A methionine on an exposed strand, surrounded by valine, isoleucine and leucine side chains, marked the site studied on LolA, the outer membrane lipoprotein carrier protein from Ignavibacteriota. The binder was a nanobody.

Target sequence: MKIFISLLFFLTSTFSFAQTAESVLKSLQNKFDSISDITADIVQNSGGKSVGNGKMFFKKDNNLRIEFGKQTIISDGITTWNFNKKDNKVIISNYDETGSGLLSINYLVYQYPSECDLSLLSEGSNPILVLTPKSKRNNLGEVKLDITKENLIDKVIVSNPATGIMEITFSNYKLNQSLPDSQFIFTVPEGTTVVDLR

Starting nanobody: QVQLQESGGGLVQAGGSLRLSCAASGSTFGIVGMGWYRQAPGKQRELLASIYSNGTTDYADSVKDRFTISRDNAKNTVYLQINSLKPEDTAVYYCNSYVKGPFGFLLPYWGQGTQVTVSS

Predicted structure:
Amino acid sequence: MKIFISLLFFLTSTFSFAQTAESVLKSLQNKFDSISDITADIVQNSGGKSVGNGKMFFKKDNNLRIEFGKQTIISDGITTWNFNKKDNKVIISNYDETGSGLLSINYLVYQYPSECDLSLLSEGSNPILVLTPKSKRNNLGEVKLDITKENLIDKVIVSNPATGIMEITFSNYKLNQSLPDSQFIFTVPEGTTVVDLR
Amino acid sequence: QVQLQESGGGLVQAGGSLRLSCAASGSTFGIVGMGWYRQAPGKQRELLASIYSNGTTDYADSVKDRFTISRDNAKNTVYLQINSLKPEDTAVYYCNSYVKGPFGFLLPYWGQGTQVTVSS
Repeated sequence: MKIFISLLFFLTSTFSFAQTAESVLKSLQNKFDSISDITADIVQNSGGKSVGNGKMFFKKDNNLRIEFGKQTIISDGITTWNFNKKDNKVIISNYDETGSGLLSINYLVYQYPSECDLSLLSEGSNPILVLTPKSKRNNLGEVKLDITKENLIDKVIVSNPATGIMEITFSNYKLNQSLPDSQFIFTVPEGTTVVDLR
Repeated sequence: QVQLQESGGGLVQAGGSLRLSCAASGSTFGIVGMGWYRQAPGKQRELLASIYSNGTTDYADSVKDRFTISRDNAKNTVYLQINSLKPEDTAVYYCNSYVKGPFGFLLPYWGQGTQVTVSS
């Protein structure tokens, strides 16, 4: 009487969840949910050539400061100031996430993706997320986000009908540095021309 | 891209007047303001007048009594009326626009310029 001991192989089925555009966006948003403030270097490229550099500062919830060449953009989530040092002129407008542009974290990471169809151009630890606007009336155009393995944004590429293809590269991230609120306040310099579009 | 075309320059006697035109075409969405500049030989380009999307205007002190900027929105055209012209007003006159780009920067676009020559 031979007893066959059946060796029960436990097939551990590893279900790998496929990386999707929606999962990439969610990971990006989860990363930015955890961040209280950001400092980064920015470089703008056009046609493979650097056309300028600067710094970006963000503080929750809607505080933005961008210094780029002769321009400074400040927003406190209520008002936006566009200051041009060359012309000694400030343009003041109501806060609008679209009016502050794609360097606004709230617009780039949260608002604009909600207006888009999502796809992946590249998968993996450094995915490329493509934001295609649902409406042809949208004037911002297609946006590609190159995302780091830390779920930060390395590059933003925009195909805009008015301006063509534009690219900003981010580097040298500093996170949660307790940036002072005064960094997000614009004081109008003496003799500055003020244009109030509110 | 925004394309700007100036016209209306030419030769004029001192004390005369000209009206310069700047027609905007192409992708005109996001224009925040338009302006007129001039550049005389060997000099830096100087701002003369601006008109903004809300209709407000500003002028350089040197020209505010003689120059008037205006706009026809139906034609996407900005005008510069230049009166009481002096030989010192001889220059190439440039139209400029500022467009809010996708990153929030104000991007300048320039026309090719129109020559104004004021004879004594």

All structures and outcomes were computed, and none was confirmed by experiment. Numbering is sequential along each chain rather than by an antibody scheme. Each mutant was made from the best design so far, called the reference, and compared with it.

## Mutant 1

With Y52W, N54W and P102V, the predicted interface was far worse than that of the reference. In CDR2, the tryptophans gave up hydrogen bonds from Tyr52 to LolA Lys89 and from Asn54 to the LolA Asp196 backbone. In CDR3, Val102 kept proline's backbone hydrogen bond to LolA Leu102 but lost its packing against Val158 and Asn160. The nanobody also shifted.

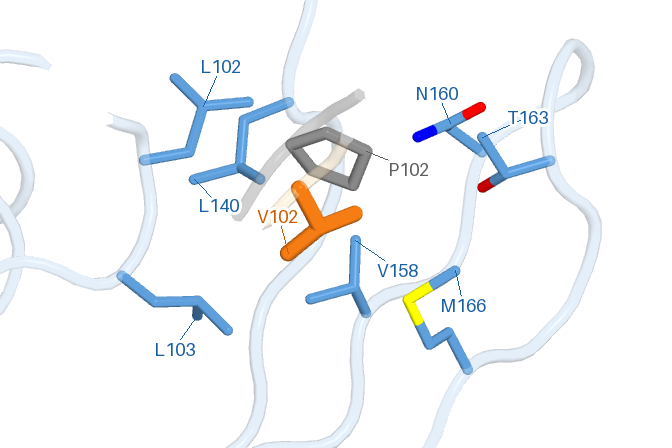
P102V near LolA Leu102, Val158 and Met166, with the old side chain gray, the new one orange and target residues blue. Throughout, dashed lines are the polar contacts of just the one model drawn; the text counts only contacts that most of the models share.

## Mutant 2

The F103L, L107N, Y109F mutant was predicted to bind less strongly than the reference. CDR3 Phe103 had filled a hydrophobic pocket formed by LolA Leu102, Leu103, Val156, Val158, Met166 and Ile168, which the smaller leucine probably underfilled. Polar Asn107 lost leucine's contact with LolA Met166, and Phe109 found no stable partner.

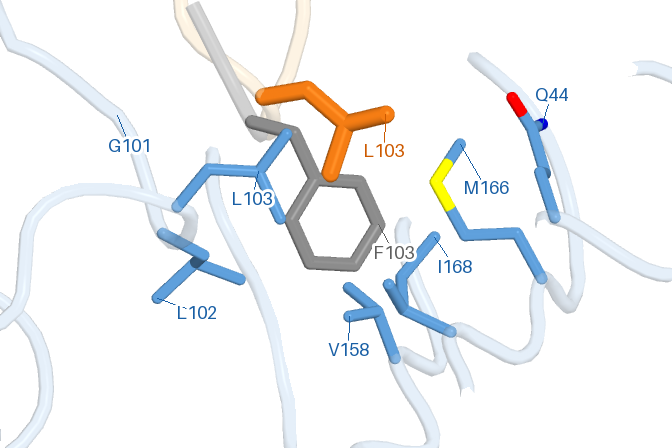
F103L among LolA Leu103, Val158, Met166 and Ile168.

## Mutant 3

Against the reference, V32I, N54M, D58Q and G104T likely lost on binding by a wide margin. Originally, Val32 touched LolA Ile91, while Asn54 and the Gly104 backbone hydrogen-bonded to LolA Asp196 and Asn82, respectively. The mutant could not be placed reliably, so its contacts offered no explanation.

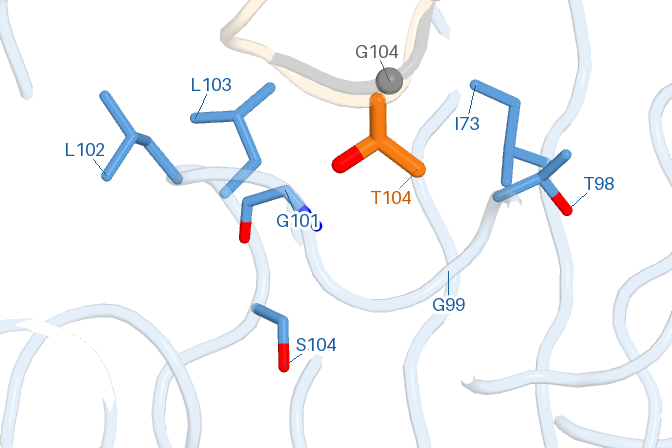
G104T near LolA Ile73, Leu102 and Leu103.

## Mutant 4

For the binder carrying S27L, S53I and P102M, modelled association was disfavored relative to the reference. CDR1 Leu27 still touched LolA Ala162, whereas Ile53 lost a marginal contact. Met102 reached LolA Leu140 and Thr163 but lacked the backbone hydrogen bond to LolA Leu102, perhaps because the loop was no longer stiffened by proline.

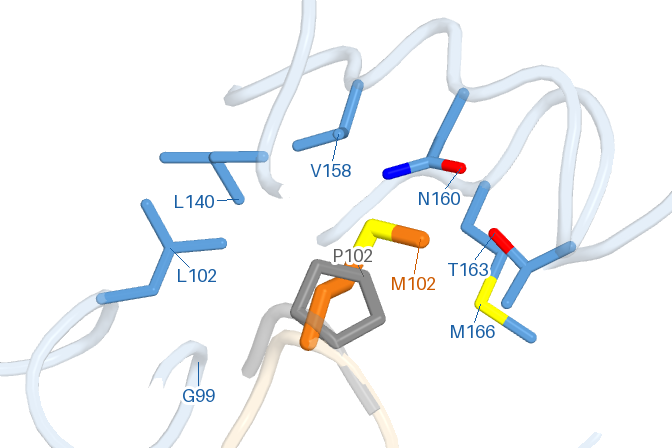
P102M near LolA Leu102, Leu140 and Met166.

## Mutant 5

In the N54T, G104R, F105N mutant, the computed interaction was weakened. Thr54 lost the hydrogen bond to LolA Asp196. In a shifted pose, Arg104 added bonds to LolA Tyr95 and Asp96, but Asn105 only grazed the surface where phenylalanine had covered LolA Ile66, Phe68, Ile73 and Leu103. The new polar contacts apparently did not compensate.

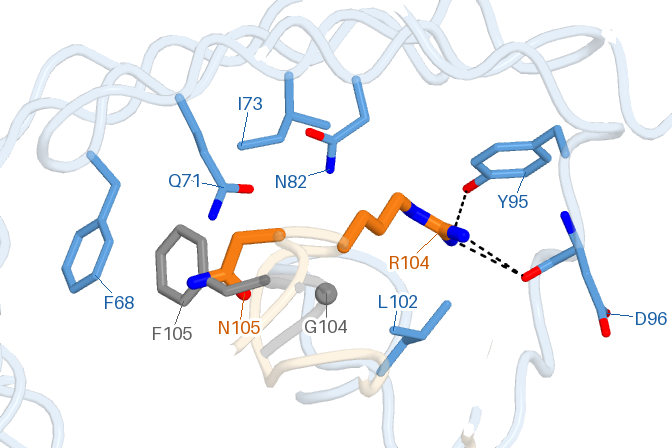
G104R and F105N near LolA Phe68, Ile73, Tyr95 and Asp96.

## Mutant 6

One would expect the S27R, L106V, L107F mutant to bind more weakly than the reference. Position 27 moved from LolA Ala162 to Pro161, and Phe107 added a contact with LolA Gln44. Val106 kept the backbone hydrogen bond to LolA Gln71 but no longer reached Ile91, suggesting that it was too short.

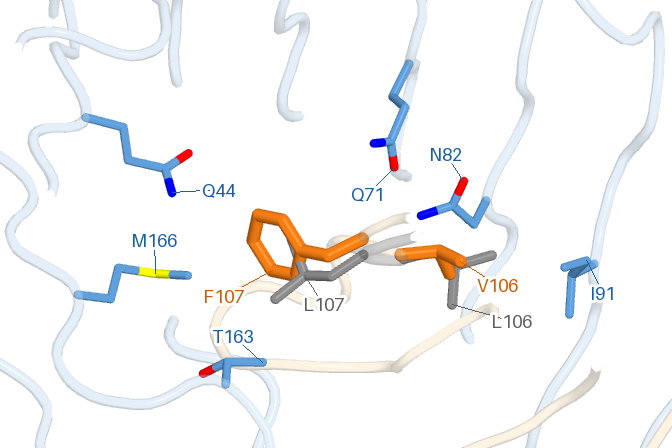
L106V and L107F near LolA Gln44, Gln71 and Ile91.

## Mutant 7

With G101S, F105Q and L106I, the predicted interface was better than that of the reference. Ser101 packed against LolA Met166, where glycine had made no stable contact. Gln105 surrendered much of phenylalanine's hydrophobic packing but still touched LolA Phe68, and its amide hydrogen-bonded to LolA Gln44. Ile106 preserved leucine's contacts, and nanobody Ser27 gained a bond to the LolA Ala162 backbone. The contributions could not be separated, and all three substitutions entered the new reference.

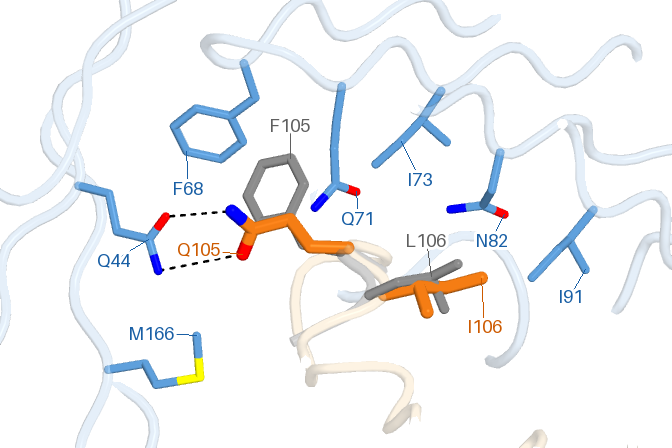
F105Q and L106I near LolA Gln44, Phe68 and Ile91.

## Mutant 8

The F29S, D58N, S101G mutant was predicted to bind less strongly than the new reference. CDR1 Ser29 replaced packing against LolA Asn139 with a hydrogen bond, and position 58 remained marginal. Restoring Gly101 removed that position's contact with LolA Met166, consistent with a useful role for serine.

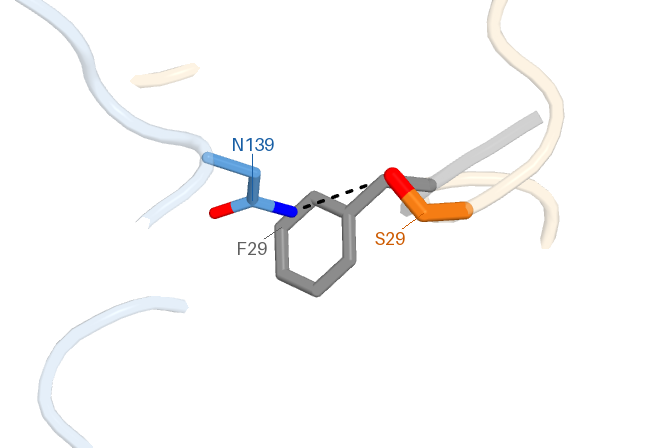
F29S beside LolA Asn139.

## Mutant 9

Against the reference, P102Q, F103Y and G104S likely lost heavily on binding. The nanobody shifted, and Gln102 and Tyr103 left the surface around LolA Val158 and Met166 for Ile73 and Ile66, respectively. The backbone hydrogen bonds from positions 102 and 104 both disappeared, suggesting that the CDR3 tip no longer fitted its pocket.

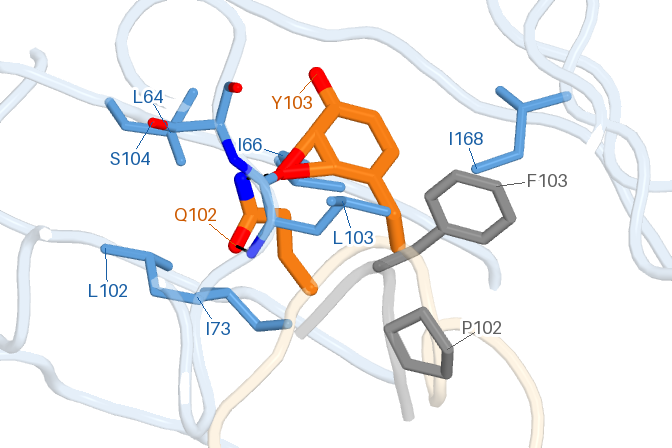
F103Y and P102Q near LolA Ile66, Ile73 and Leu103.

## Mutant 10

With F29L, D58V, S101K and F103M, modelled association was disfavored relative to the reference. Leu29 only brushed LolA Asn139, Val58 had no lasting contact, and Lys101 lost serine's packing against LolA Met166. Met103, although hydrophobic, missed LolA Val156 and Val158, which the phenyl ring had reached.

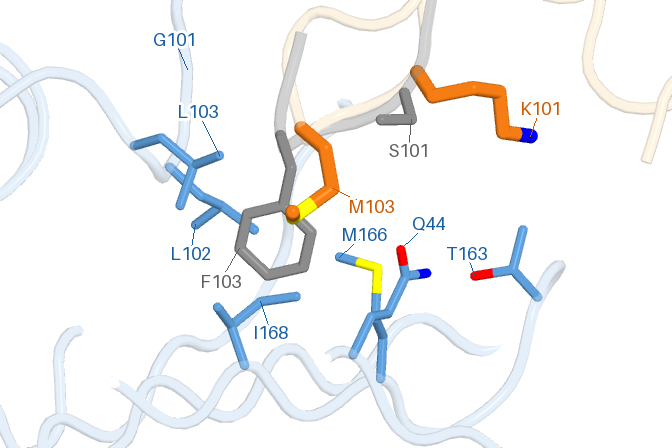
F103M and S101K near LolA Leu103, Met166 and Ile168.

## Mutant 11

In the N54R, S101Y, G104Y mutant, the computed interaction was greatly weakened. Bulky side chains replaced three small residues that had contacted LolA Asp196, Met166 and Asn82, respectively. Crowding was plausible, but no dependable pose emerged to show it.

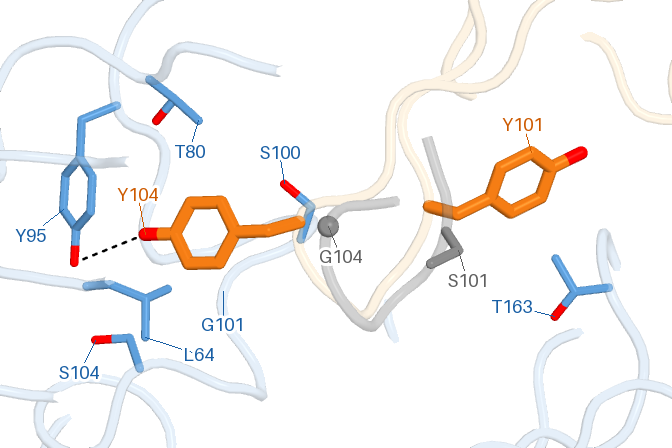
G104Y and S101Y near LolA Thr80, Tyr95 and Thr163.

## Mutant 12

One would expect the S27I, F29Y, Y52F, I106A mutant to bind far more weakly than the reference. Removing the hydroxyls at positions 27 and 52 eliminated hydrogen bonds to LolA Ala162 and Lys89, and Ala106 scarcely reached LolA Asn82 and Ile91. Tyr29 added a contact with LolA Leu140 in a shifted pose, apparently too little to offset these losses.

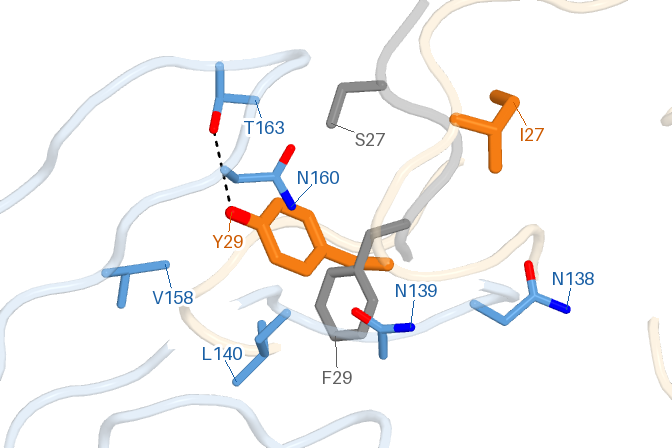
F29Y and S27I near LolA Asn139 and Leu140, with the old binder superimposed on the new pose.

## Mutant 13

With F29I, N54R and K100Q, the predicted interface was worse than that of the reference. Ile29 left LolA Asn139 for Gly101 and Tyr107, and Arg54 traded LolA Asp196 for Asn94. Gln100 hydrogen-bonded to LolA Thr98 and Gly99, where lysine had been marginal. Nanobody Val2 and Ser27 lost contacts with LolA Ala162, which may have outweighed those gains.

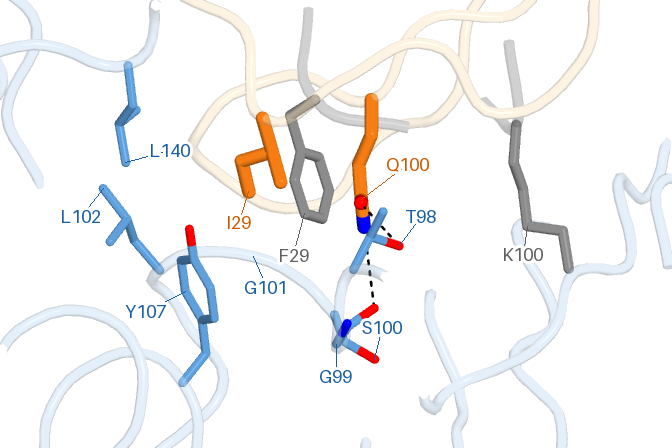
F29I and K100Q near LolA Thr98, Gly99 and Tyr107, with the old binder superimposed on the new pose.

## Mutant 14

The S101Y, Q105D, L107F mutant was predicted to bind less strongly than the reference. The pose shifted, with Tyr101 touching LolA Thr163 and Met166, and Phe107 touching LolA Gln44 and Phe68. Asp105 lost glutamine's hydrogen bond and packing. Like asparagine earlier, it was probably too short.

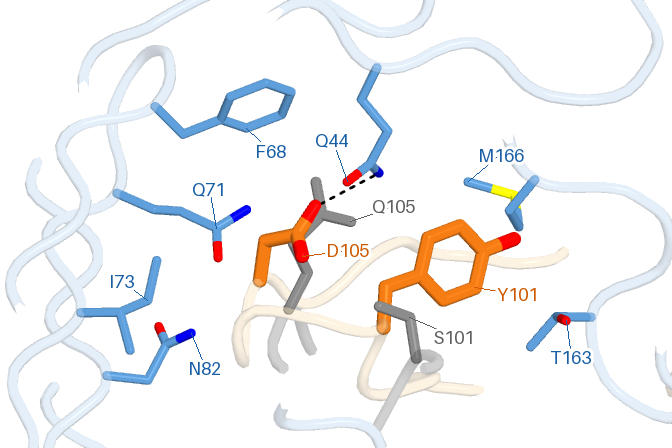
S101Y and Q105D near LolA Gln44, Phe68 and Met166.

## Mutant 15

Against the reference, F29Y, P102Q and F103Y likely lost on binding. Tyr29 retained LolA Asn139 and Gln102 kept its backbone hydrogen bond, but neither Gln102 nor Tyr103 packed against LolA Val158. Mutant 9 shared both CDR3 substitutions and fared worse, hinting that Gly104 mattered, although position 29 also differed.

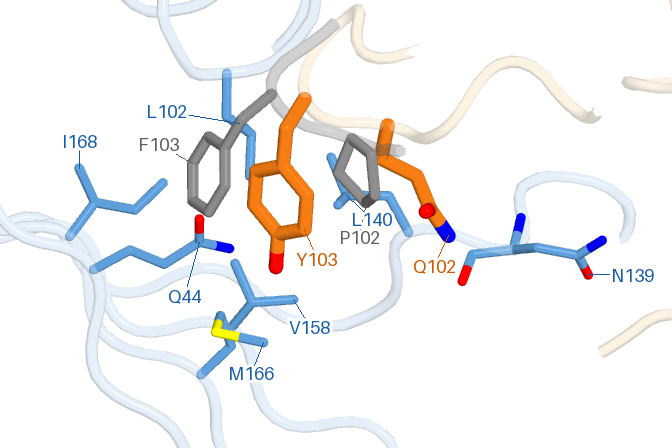
F103Y and P102Q near LolA Leu102, Val158 and Met166.

## Mutant 16

For the binder carrying S53M, P102S, F103Y and Y109F, modelled association was disfavored relative to the reference. Contacts at positions 53 and 109 were unchanged. Ser102 hydrogen-bonded to LolA Asn160 and Tyr103 to the LolA Val156 backbone, but both shed hydrophobic packing. Polar bonds seemed a poor exchange in this pocket.

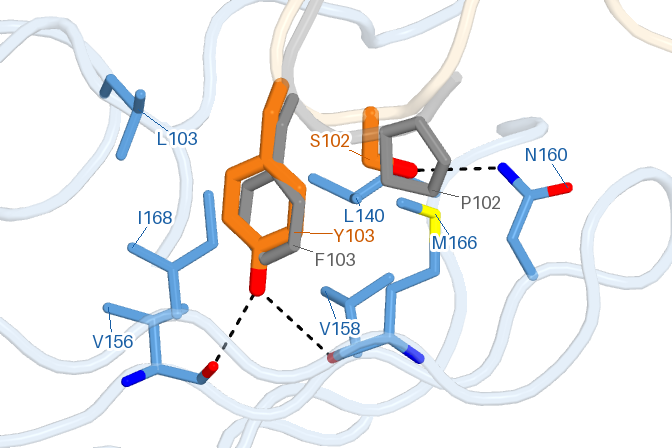
F103Y and P102S near LolA Val156, Val158 and Asn160.

## Mutant 17

In the F29S, D58L, Y98E, P108D mutant, the computed interaction was strengthened. CDR2 Leu58 packed against LolA Thr193 and Val195, a surface that aspartate had hardly engaged. CDR3 Glu98 formed a salt bridge with LolA Lys89, where tyrosine had lacked a stable partner. Ser29 only grazed LolA Asn139, and position 108 remained without a steady contact. The packing and charge pairing were the likeliest causes, though neither was isolated. All four substitutions were kept.

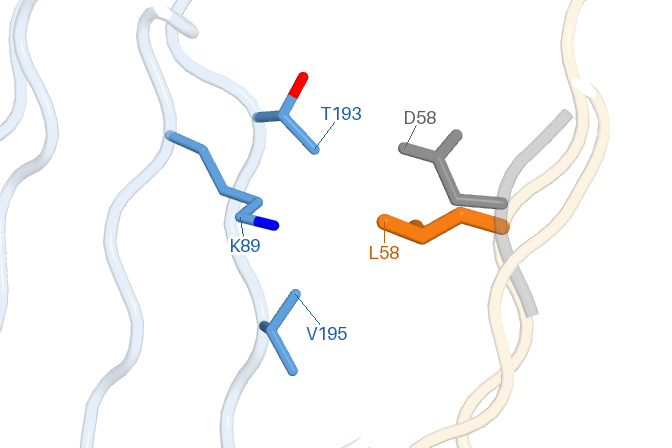
D58L near LolA Lys89, Thr193 and Val195.

## What the predictions favored

Mutant 17 was the best design overall and was predicted to bind far better than the start, with a confidently modelled interface. It carried F29S, D58L, Y98E, G101S, F105Q, L106I and P108D.

Final nanobody: QVQLQESGGGLVQAGGSLRLSCAASGSTSGIVGMGWYRQAPGKQRELLASIYSNGTTLYADSVKDRFTISRDNAKNTVYLQINSLKPEDTAVYYCNSEVKSPFGQILDYWGQGTQVTVSS

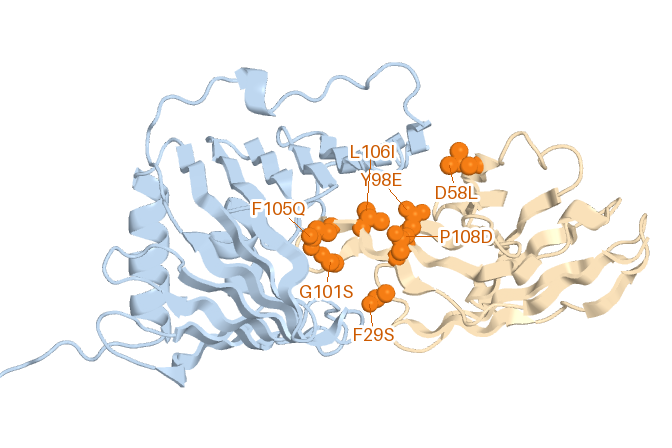
The final complex, with LolA pale blue, the nanobody pale orange and side chains that differ from the start as orange spheres.

The predictions favored a CDR3 tip of Pro102, Phe103 and Gly104, which filled the hydrophobic pocket around LolA Met166 and made backbone hydrogen bonds to LolA Leu102 and Asn82. Beside it, they favored serine at 101, a glutamine at 105 long enough to reach LolA Gln44, and isoleucine or leucine at 106 against LolA Ile91.

Beyond the tip, the preferred arrangement paired Glu98 and the Tyr52 hydroxyl with LolA Lys89, and placed a leucine at 58 against LolA Val195. Small polar residues, Ser27 and Asn54, bonded to exposed target backbone.

The changes to avoid were replacing the tip residues, shortening positions 105 or 106, and removing the hydrogen-bonding groups at 27, 52 or 54. Every mutant with such a change was predicted to be worse, although each also carried other substitutions.